# Antibody Fv variants against a Plesiomonas surface-adhesin E family protein

Target, a surface-adhesin E family protein from Plesiomonas: MSVFTLLTLMVSISAQAAEETWKPLGSTADGQVYVDTMTATTDDQGITHAQVRLDYVSPTEIGTLLLVGQQSQVRLDCAQKQSATDRISVTQQDGKRFIMASYEAAPFEQIPAGSANALLMSELCSRAM

Starting heavy chain (HC) and light chain (LC), each numbered sequentially: VH: QVQLVQSGAEVKKPGASVKVSCKASGYTSEDTSRNWMRQAPGQGLEWMGWILNVDAPTTYADKFQGRVTFTLDTSISTAYMELSRLRSDDTAVYYCARMDNVRADDSGYWGQGTLVTVSS VL: DVVMTQSPLSLPVTLGQPASISCRSSQSLQNFNGFSDLHWYLQKPGQSPQLLIYLISTRASGVPDRFSGSGSGTDFTLKISRVEAEDVGVYYCMQFNLAFATFGQGTKLEIK

Co-folded model of the target and the binder:
Amino acid sequence: MSVFTLLTLMVSISAQAAEETWKPLGSTADGQVYVDTMTATTDDQGITHAQVRLDYVSPTEIGTLLLVGQQSQVRLDCAQKQSATDRISVTQQDGKRFIMASYEAAPFEQIPAGSANALLMSELCSRAM
Amino acid sequence: QVQLVQSGAEVKKPGASVKVSCKASGYTSEDTSRNWMRQAPGQGLEWMGWILNVDAPTTYADKFQGRVTFTLDTSISTAYMELSRLRSDDTAVYYCARMDNVRADDSGYWGQGTLVTVSS
Amino acid sequence: DVVMTQSPLSLPVTLGQPASISCRSSQSLQNFNGFSDLHWYLQKPGQSPQLLIYLISTRASGVPDRFSGSGSGTDFTLKISRVEAEDVGVYYCMQFNLAFATFGQGTKLEIK
């Protein structure tokens, strides 16, 4: 908790640039999962918007790319227990990051048990009561 | 609206090389990829590979590995595809496209195509 | 390698009637990064391909609601509820798993 630096509510009040604050959510078979608590929001339709980070267990090949992690923009429908992933950016082994895919209005899908989005739902939907 | 504008038609002899340009106009993110496809006369679409950005490894479809090179000049928002050691069965329309970025207010991001004719 | 197989390859349709095009992949398109990367393109005569449906079921901008996509796993379907003259062309399914893309062979839709 104190490790989070908590560029806390005071930093958010200053509003110059929100620092990402990655809260660990646990592990899946694919790696360690985090959510950015500083940018997570719930809109007036009850849809939660969050950034989810997955640090891979080991470097992973996707085509010719050797990747160590990804970061996703996710919409979460807590009532329907569904999620949509609108954007994926990836981190190469050399530390460079880039956007791999960006799909506006991606459809909601069922959240698989044991997935990163299942951990996200457990964290964010229990708080949105 | 983003548009992709390609260079004009080319006539080449077997054994030569061709370089097709694909310029993005309008607003464009530098992180947007360029995919290359071709379509031989009367045939279907064939993916040749993609370039994500200058800092990432370029991906070539196996069929074209060793004969094709993709480059990107971000200063003029222009991607290039160069195909070497041309054969008559390389006669096709070559397309560039952005396929990994879809916006709700846009119907697609394909260039108009570039006819390359390879004949003796 | 992922192979995309369309059927039928030729689809003559009476104006105003429904049409259905099948696309099958050689392996599941549900990949580990959470995308179901199945898309449909229409190439009208003399034109570049245009995106019709992305991510299985979402219509691209300006696409009429008579077009719908469905499916999961390895089996996908494009439906046109009521074919109009402007729907003539070649329909391609395409998978793009962020590593490589594969097109189906194309389905030529014609008014008979």

All structures and binding outcomes here were computed, with no affinity measurements behind them.

## Design 1: HC D100N

Relative to the starting sequence, HC D100N made the predicted interaction stronger. In CDR-H3, HC Asp100 had formed a main-chain hydrogen bond with target Ser102. Asparagine kept it, added a bond to the backbone of target Met100, and packed against target Met100 and Ala101. An amide can donate hydrogen bonds and is cheaper to bury than a carboxylate, which probably suited this uncharged stretch of strand. This design became the parent sequence.

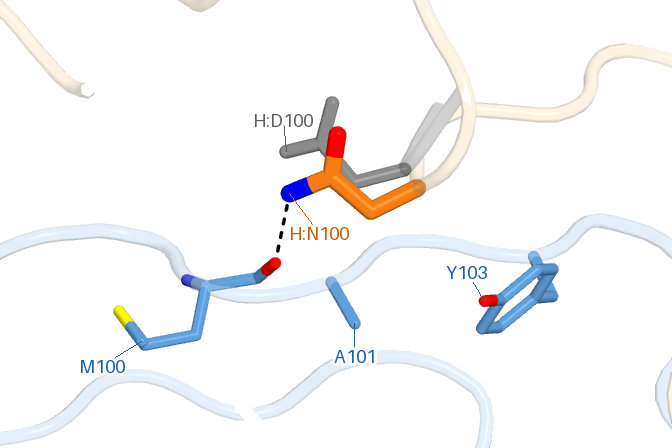
HC D100N beside target Met100, Ala101 and Tyr103, with the old side chain gray, the new one orange and target residues blue. Dashes in these pictures mark polar contacts in a single prediction; the text goes by what most predictions agree on, which may be fewer bonds.

## Design 2: HC A56G and LC Q30L

Predicted affinity after HC A56G and LC Q30L was essentially unchanged. In CDR-H2, glycine gave up the contact between HC Ala56 and target Phe98. In CDR-L1, leucine rested against target Pro112, which LC Gln30 had only grazed. The changes may have offset each other, or both may have mattered little. The parent sequence stayed.

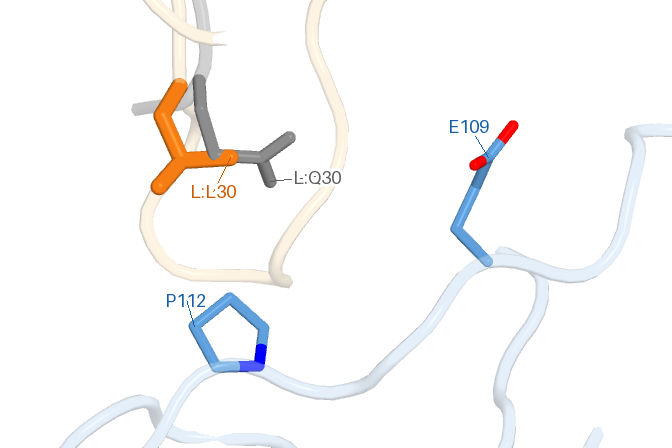
LC Q30L with target Glu109 and Pro112.

## Design 3: HC V102R

As I read the prediction, HC V102R was a large loss for binding. HC Val102 in CDR-H3 had paired its backbone with those of target Ser102 and Glu104. Arginine still touched target Tyr103, but both bonds disappeared, the pose shifted, and HC Ala104 lost its bond to target Glu104. Beta-branched valine favors an extended backbone and probably held the loop in register. Valine was retained.

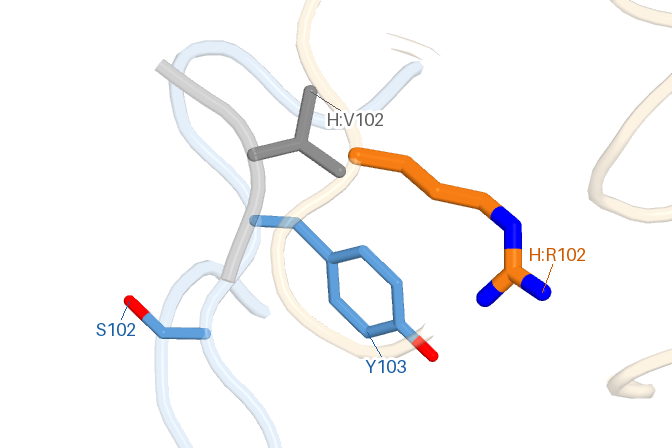
HC V102R with target Ser102 and Tyr103.

## Design 4: HC T58K and LC D37Q

With HC T58K and LC D37Q, modelled affinity increased. In CDR-H2, HC Lys58 kept threonine's backbone hydrogen bond to target Thr64 and added one between the two main chains. In CDR-L1, LC Asp37 had lacked a stable partner, whereas the longer, neutral glutamine hydrogen-bonded to target Tyr103 and lay against it. Either substitution could have supplied the gain, and both were carried forward.

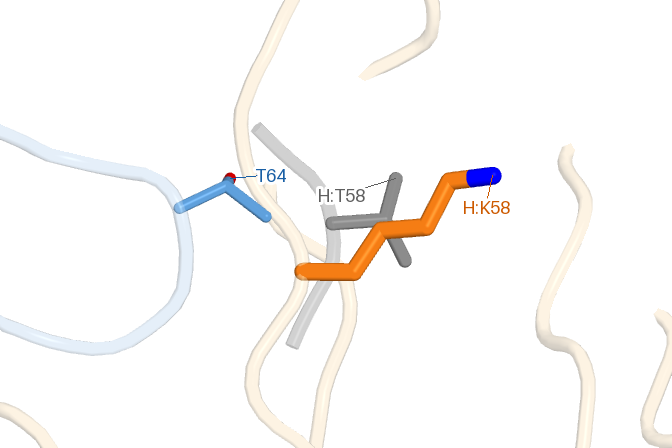
HC T58K with target Thr64.

## Design 5: LC N33Q/G34V

Compared with the parent sequence, LC N33Q/G34V weakened the predicted interaction. Both original CDR-L1 residues had only brushed the target. Their replacements met different partners, target Asp30 and Ile62, while hydrogen bonds from LC Gln30 to target Gln110 and LC Ser36 to target Glu109 were lost. The added bulk may have displaced the loop. Neither substitution was kept.

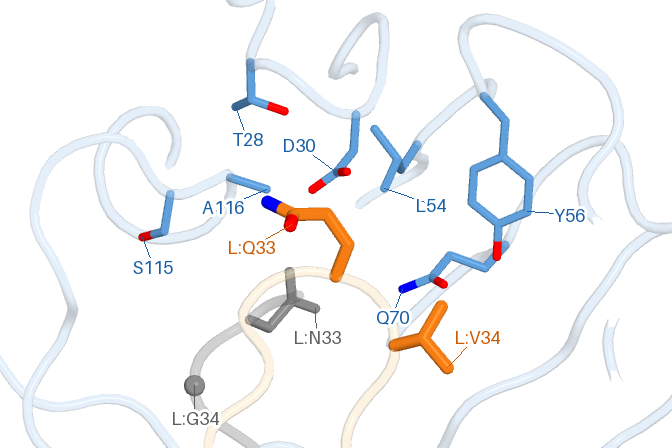
LC N33Q/G34V, with the old binder overlaid on the new pose, near target Asp30, Tyr56, Gln70 and Ala116.

## Design 6: LC F35E/S36N

Computed affinity after LC F35E/S36N was sharply reduced. LC Phe35 in CDR-L1 had covered target Thr85, Ile88 and Tyr103, but glutamate reached only the threonine. LC Asn36 also lost serine's hydrogen bond to target Glu109. Putting a charge against a largely hydrophobic patch was probably costly, although its share was not isolated. The pair was dropped.

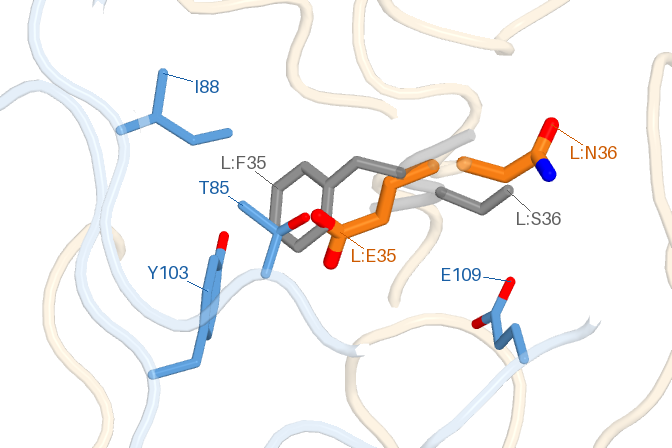
LC F35E/S36N with target Thr85, Ile88, Tyr103 and Glu109.

## Design 7: HC K58Y and LC G34E

On my reading, HC K58Y with LC G34E was a predicted gain for binding. HC Tyr58 preserved the backbone bonds to target Thr64 and added packing there. LC Gly34 had scarcely met the target, whereas glutamate packed against target Ser115 and Ala116 and hydrogen-bonded to target Ala116 and Asn117. Those last two residues are helical, and exposed backbone amides at the start of a helix would plausibly suit a carboxylate. Both substitutions entered the parent sequence.

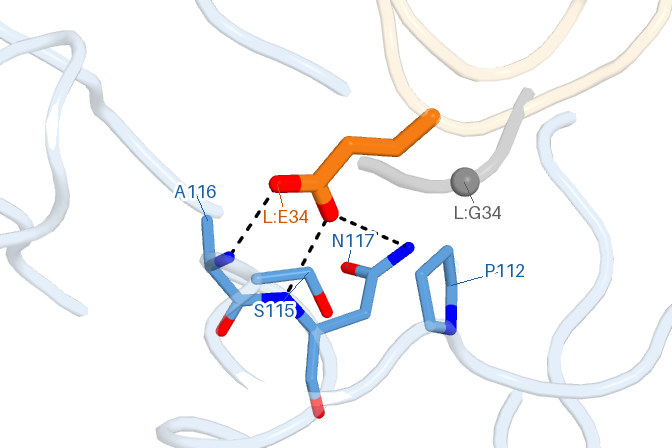
LC G34E with target Pro112, Ser115, Ala116 and Asn117.

## Design 8: LC S36P/H39W

The LC S36P/H39W variant's predicted affinity decreased. Proline, which has neither a hydroxyl nor a backbone NH, touched target Glu109 without the two hydrogen bonds of LC Ser36. Also in CDR-L1, LC Trp39 contacted target Tyr103 as histidine had, but LC Gln37 lost its bond to that tyrosine, perhaps through crowding. The parent sequence stood.

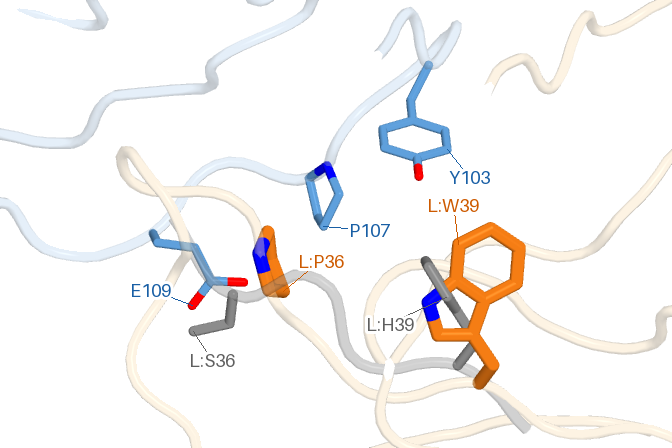
LC S36P/H39W with target Tyr103, Pro107 and Glu109.

## Design 9: HC Y58K and LC F96Y

Relative to the parent sequence, HC Y58K with LC F96Y strengthened the modelled interaction. Lysine surrendered the packing on target Thr64 but kept the backbone bonds. In CDR-L3, LC Tyr96 skimmed target Met100, as phenylalanine had, and now also target Tyr103. These local contacts did not explain the gain. It may have been indirect, since HC Asp55 formed a salt bridge with target Lys96, and HC Trp50 and Leu52 gained packing on target Ile62 and Met100, respectively. Both substitutions were kept.

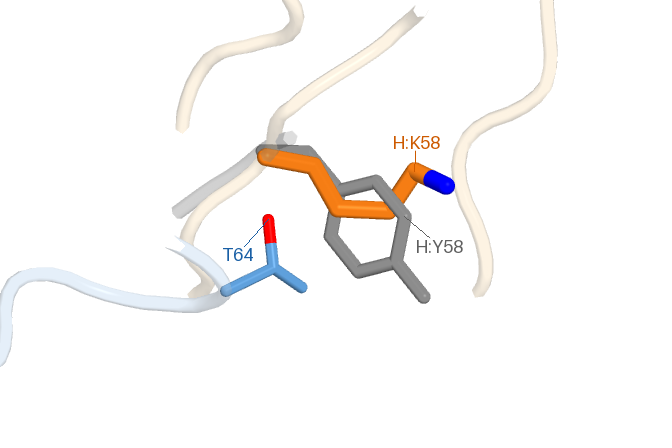
HC Y58K with target Thr64.

## Design 10: HC N100V and LC E34G

Expected affinity after HC N100V and LC E34G was greatly reduced. HC Val100 retained the main-chain bond to target Ser102 and packed against target Ile99 and Met100, but could not replace asparagine's side-chain hydrogen bond. LC Gly34 lost the bonds to target Ala116 and Asn117. Removing two polar anchors together probably explained the size of the drop. Neither substitution was adopted.

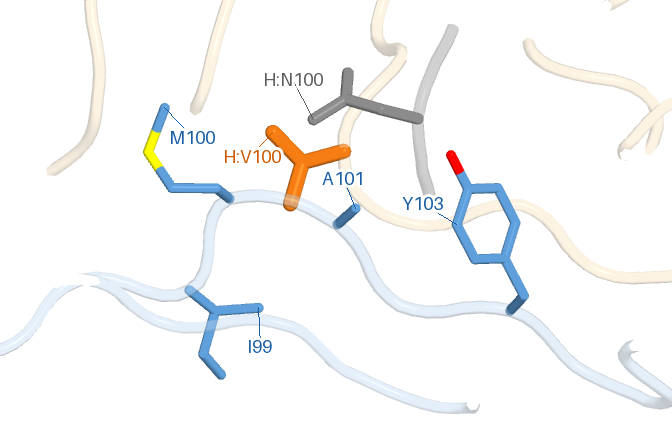
HC N100V with target Ile99, Met100, Ala101 and Tyr103.

## Design 11: HC A104E and LC S36A

As I saw it, HC A104E with LC S36A was a loss for predicted binding. The new CDR-H3 glutamate kept alanine's backbone bond to target Glu104 but brought two negative charges together. LC Ala36 lost both of serine's bonds to target Glu109. Repulsion and the missing hydroxyl could each have contributed, and the pair was set aside.

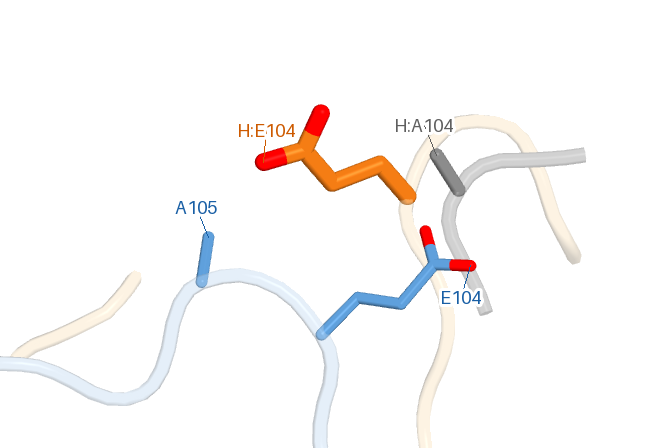
HC A104E with target Glu104 and Ala105.

## Design 12: LC S36N

The LC S36N variant's computed affinity decreased. Asparagine made no lasting contact where serine had bonded twice to target Glu109, and LC Gln30 lost its bonds to target Glu109 and Gln110. This single substitution suggested that polarity alone was insufficient and that serine's small size and hydroxyl geometry mattered. Serine stayed.

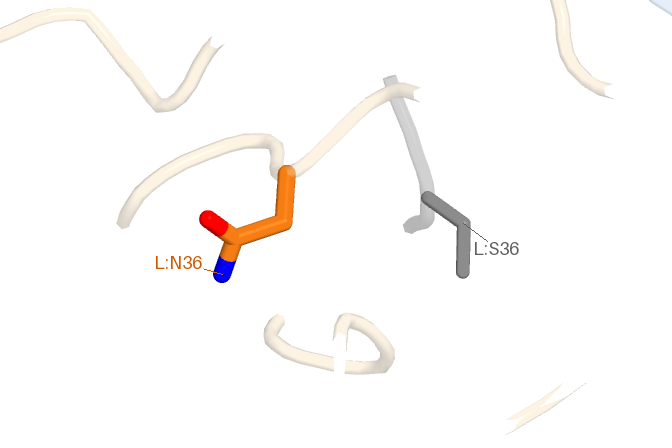
LC S36N, with the old binder overlaid on the new pose and no target residue near enough to draw.

## Design 13: LC H39I/L55V

Against the parent sequence, LC H39I/L55V made the predicted interaction much weaker. LC Ile39 hardly reached target Tyr103, where histidine had packed. In CDR-L2, the shorter LC Val55 kept leucine's contacts with target Tyr103 and Pro107 but lost target Ala106. Together they probably loosened the fit around the tyrosine, and neither was retained.

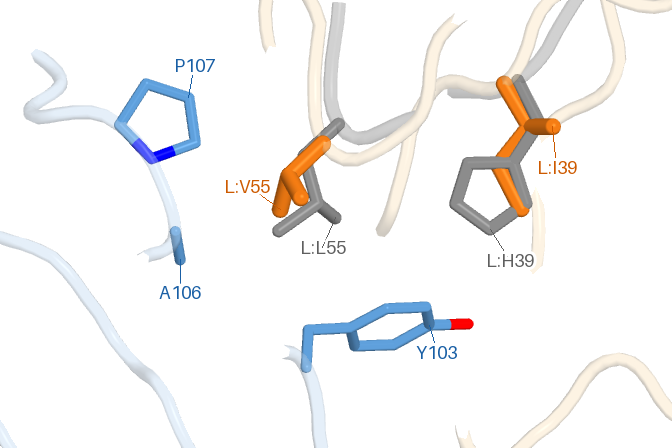
LC H39I/L55V with target Tyr103, Ala106 and Pro107.

## Design 14: LC S36R/Y54F

Modelled affinity after LC S36R/Y54F fell steeply. Despite its complementary charge, LC Arg36 only grazed target Glu109 and lost serine's bonds. In the framework, LC Phe54 still contacted target Tyr103 but, lacking the hydroxyl, lost the bond to the backbone of target Glu104. The pose also moved, possibly because both attachments were released. The parent sequence was kept.

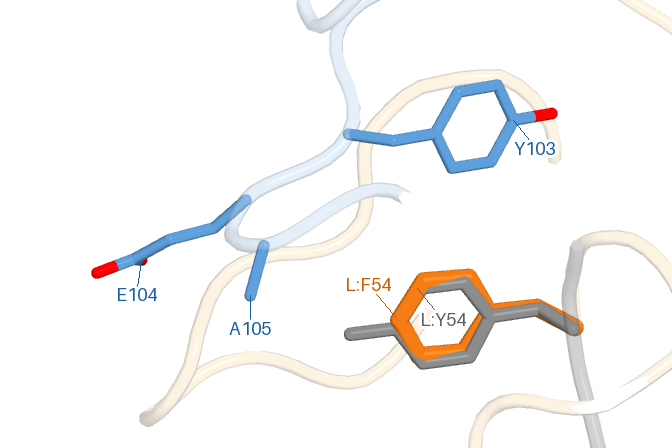
LC Y54F with target Tyr103, Glu104 and Ala105.

## Final sequence: HC T58K/D100N and LC G34E/D37Q/F96Y

Design 9 was the best overall, with predicted binding far stronger than at the start.

Its sequence: VH: QVQLVQSGAEVKKPGASVKVSCKASGYTSEDTSRNWMRQAPGQGLEWMGWILNVDAPKTYADKFQGRVTFTLDTSISTAYMELSRLRSDDTAVYYCARMNNVRADDSGYWGQGTLVTVSS VL: DVVMTQSPLSLPVTLGQPASISCRSSQSLQNFNEFSQLHWYLQKPGQSPQLLIYLISTRASGVPDRFSGSGSGTDFTLKISRVEAEDVGVYYCMQYNLAFATFGQGTKLEIK

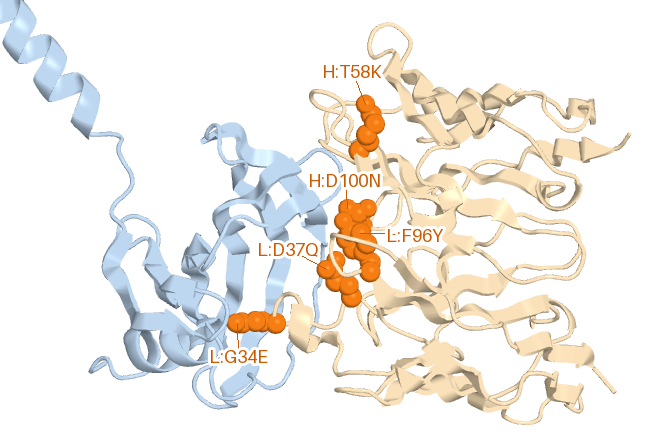
The final complex, with the target pale blue, the binder pale orange and side chains that differ from the start as orange spheres.

The predictions favored a CDR-H3 that paired its backbone with target Ser102 and Glu104, using a neutral amide at HC 100 and valine at HC 102. Around target Tyr103, they favored aromatic LC Phe35, His39 and Tyr54, aliphatic LC Leu55 and the amide of LC Gln37, although these were only tested in paired substitutions.

The preferred polar anchors were a small hydroxyl at LC 36 for target Glu109 and, probably, a carboxylate at LC 34 for target Ala116 and Asn117. CDR-H2 supplied hydrophobic packing on target Ile62, Phe98 and Met100. HC 58 held target Thr64 through its backbone with either lysine or tyrosine.

The predictions disfavored arginine at HC 102 and every design that replaced LC Ser36. On the less certain evidence of pairs, they also argued against acidic residues at LC 35 or HC 104, beta-branched residues at LC 39 and 55, and removing the hydroxyl of LC Tyr54.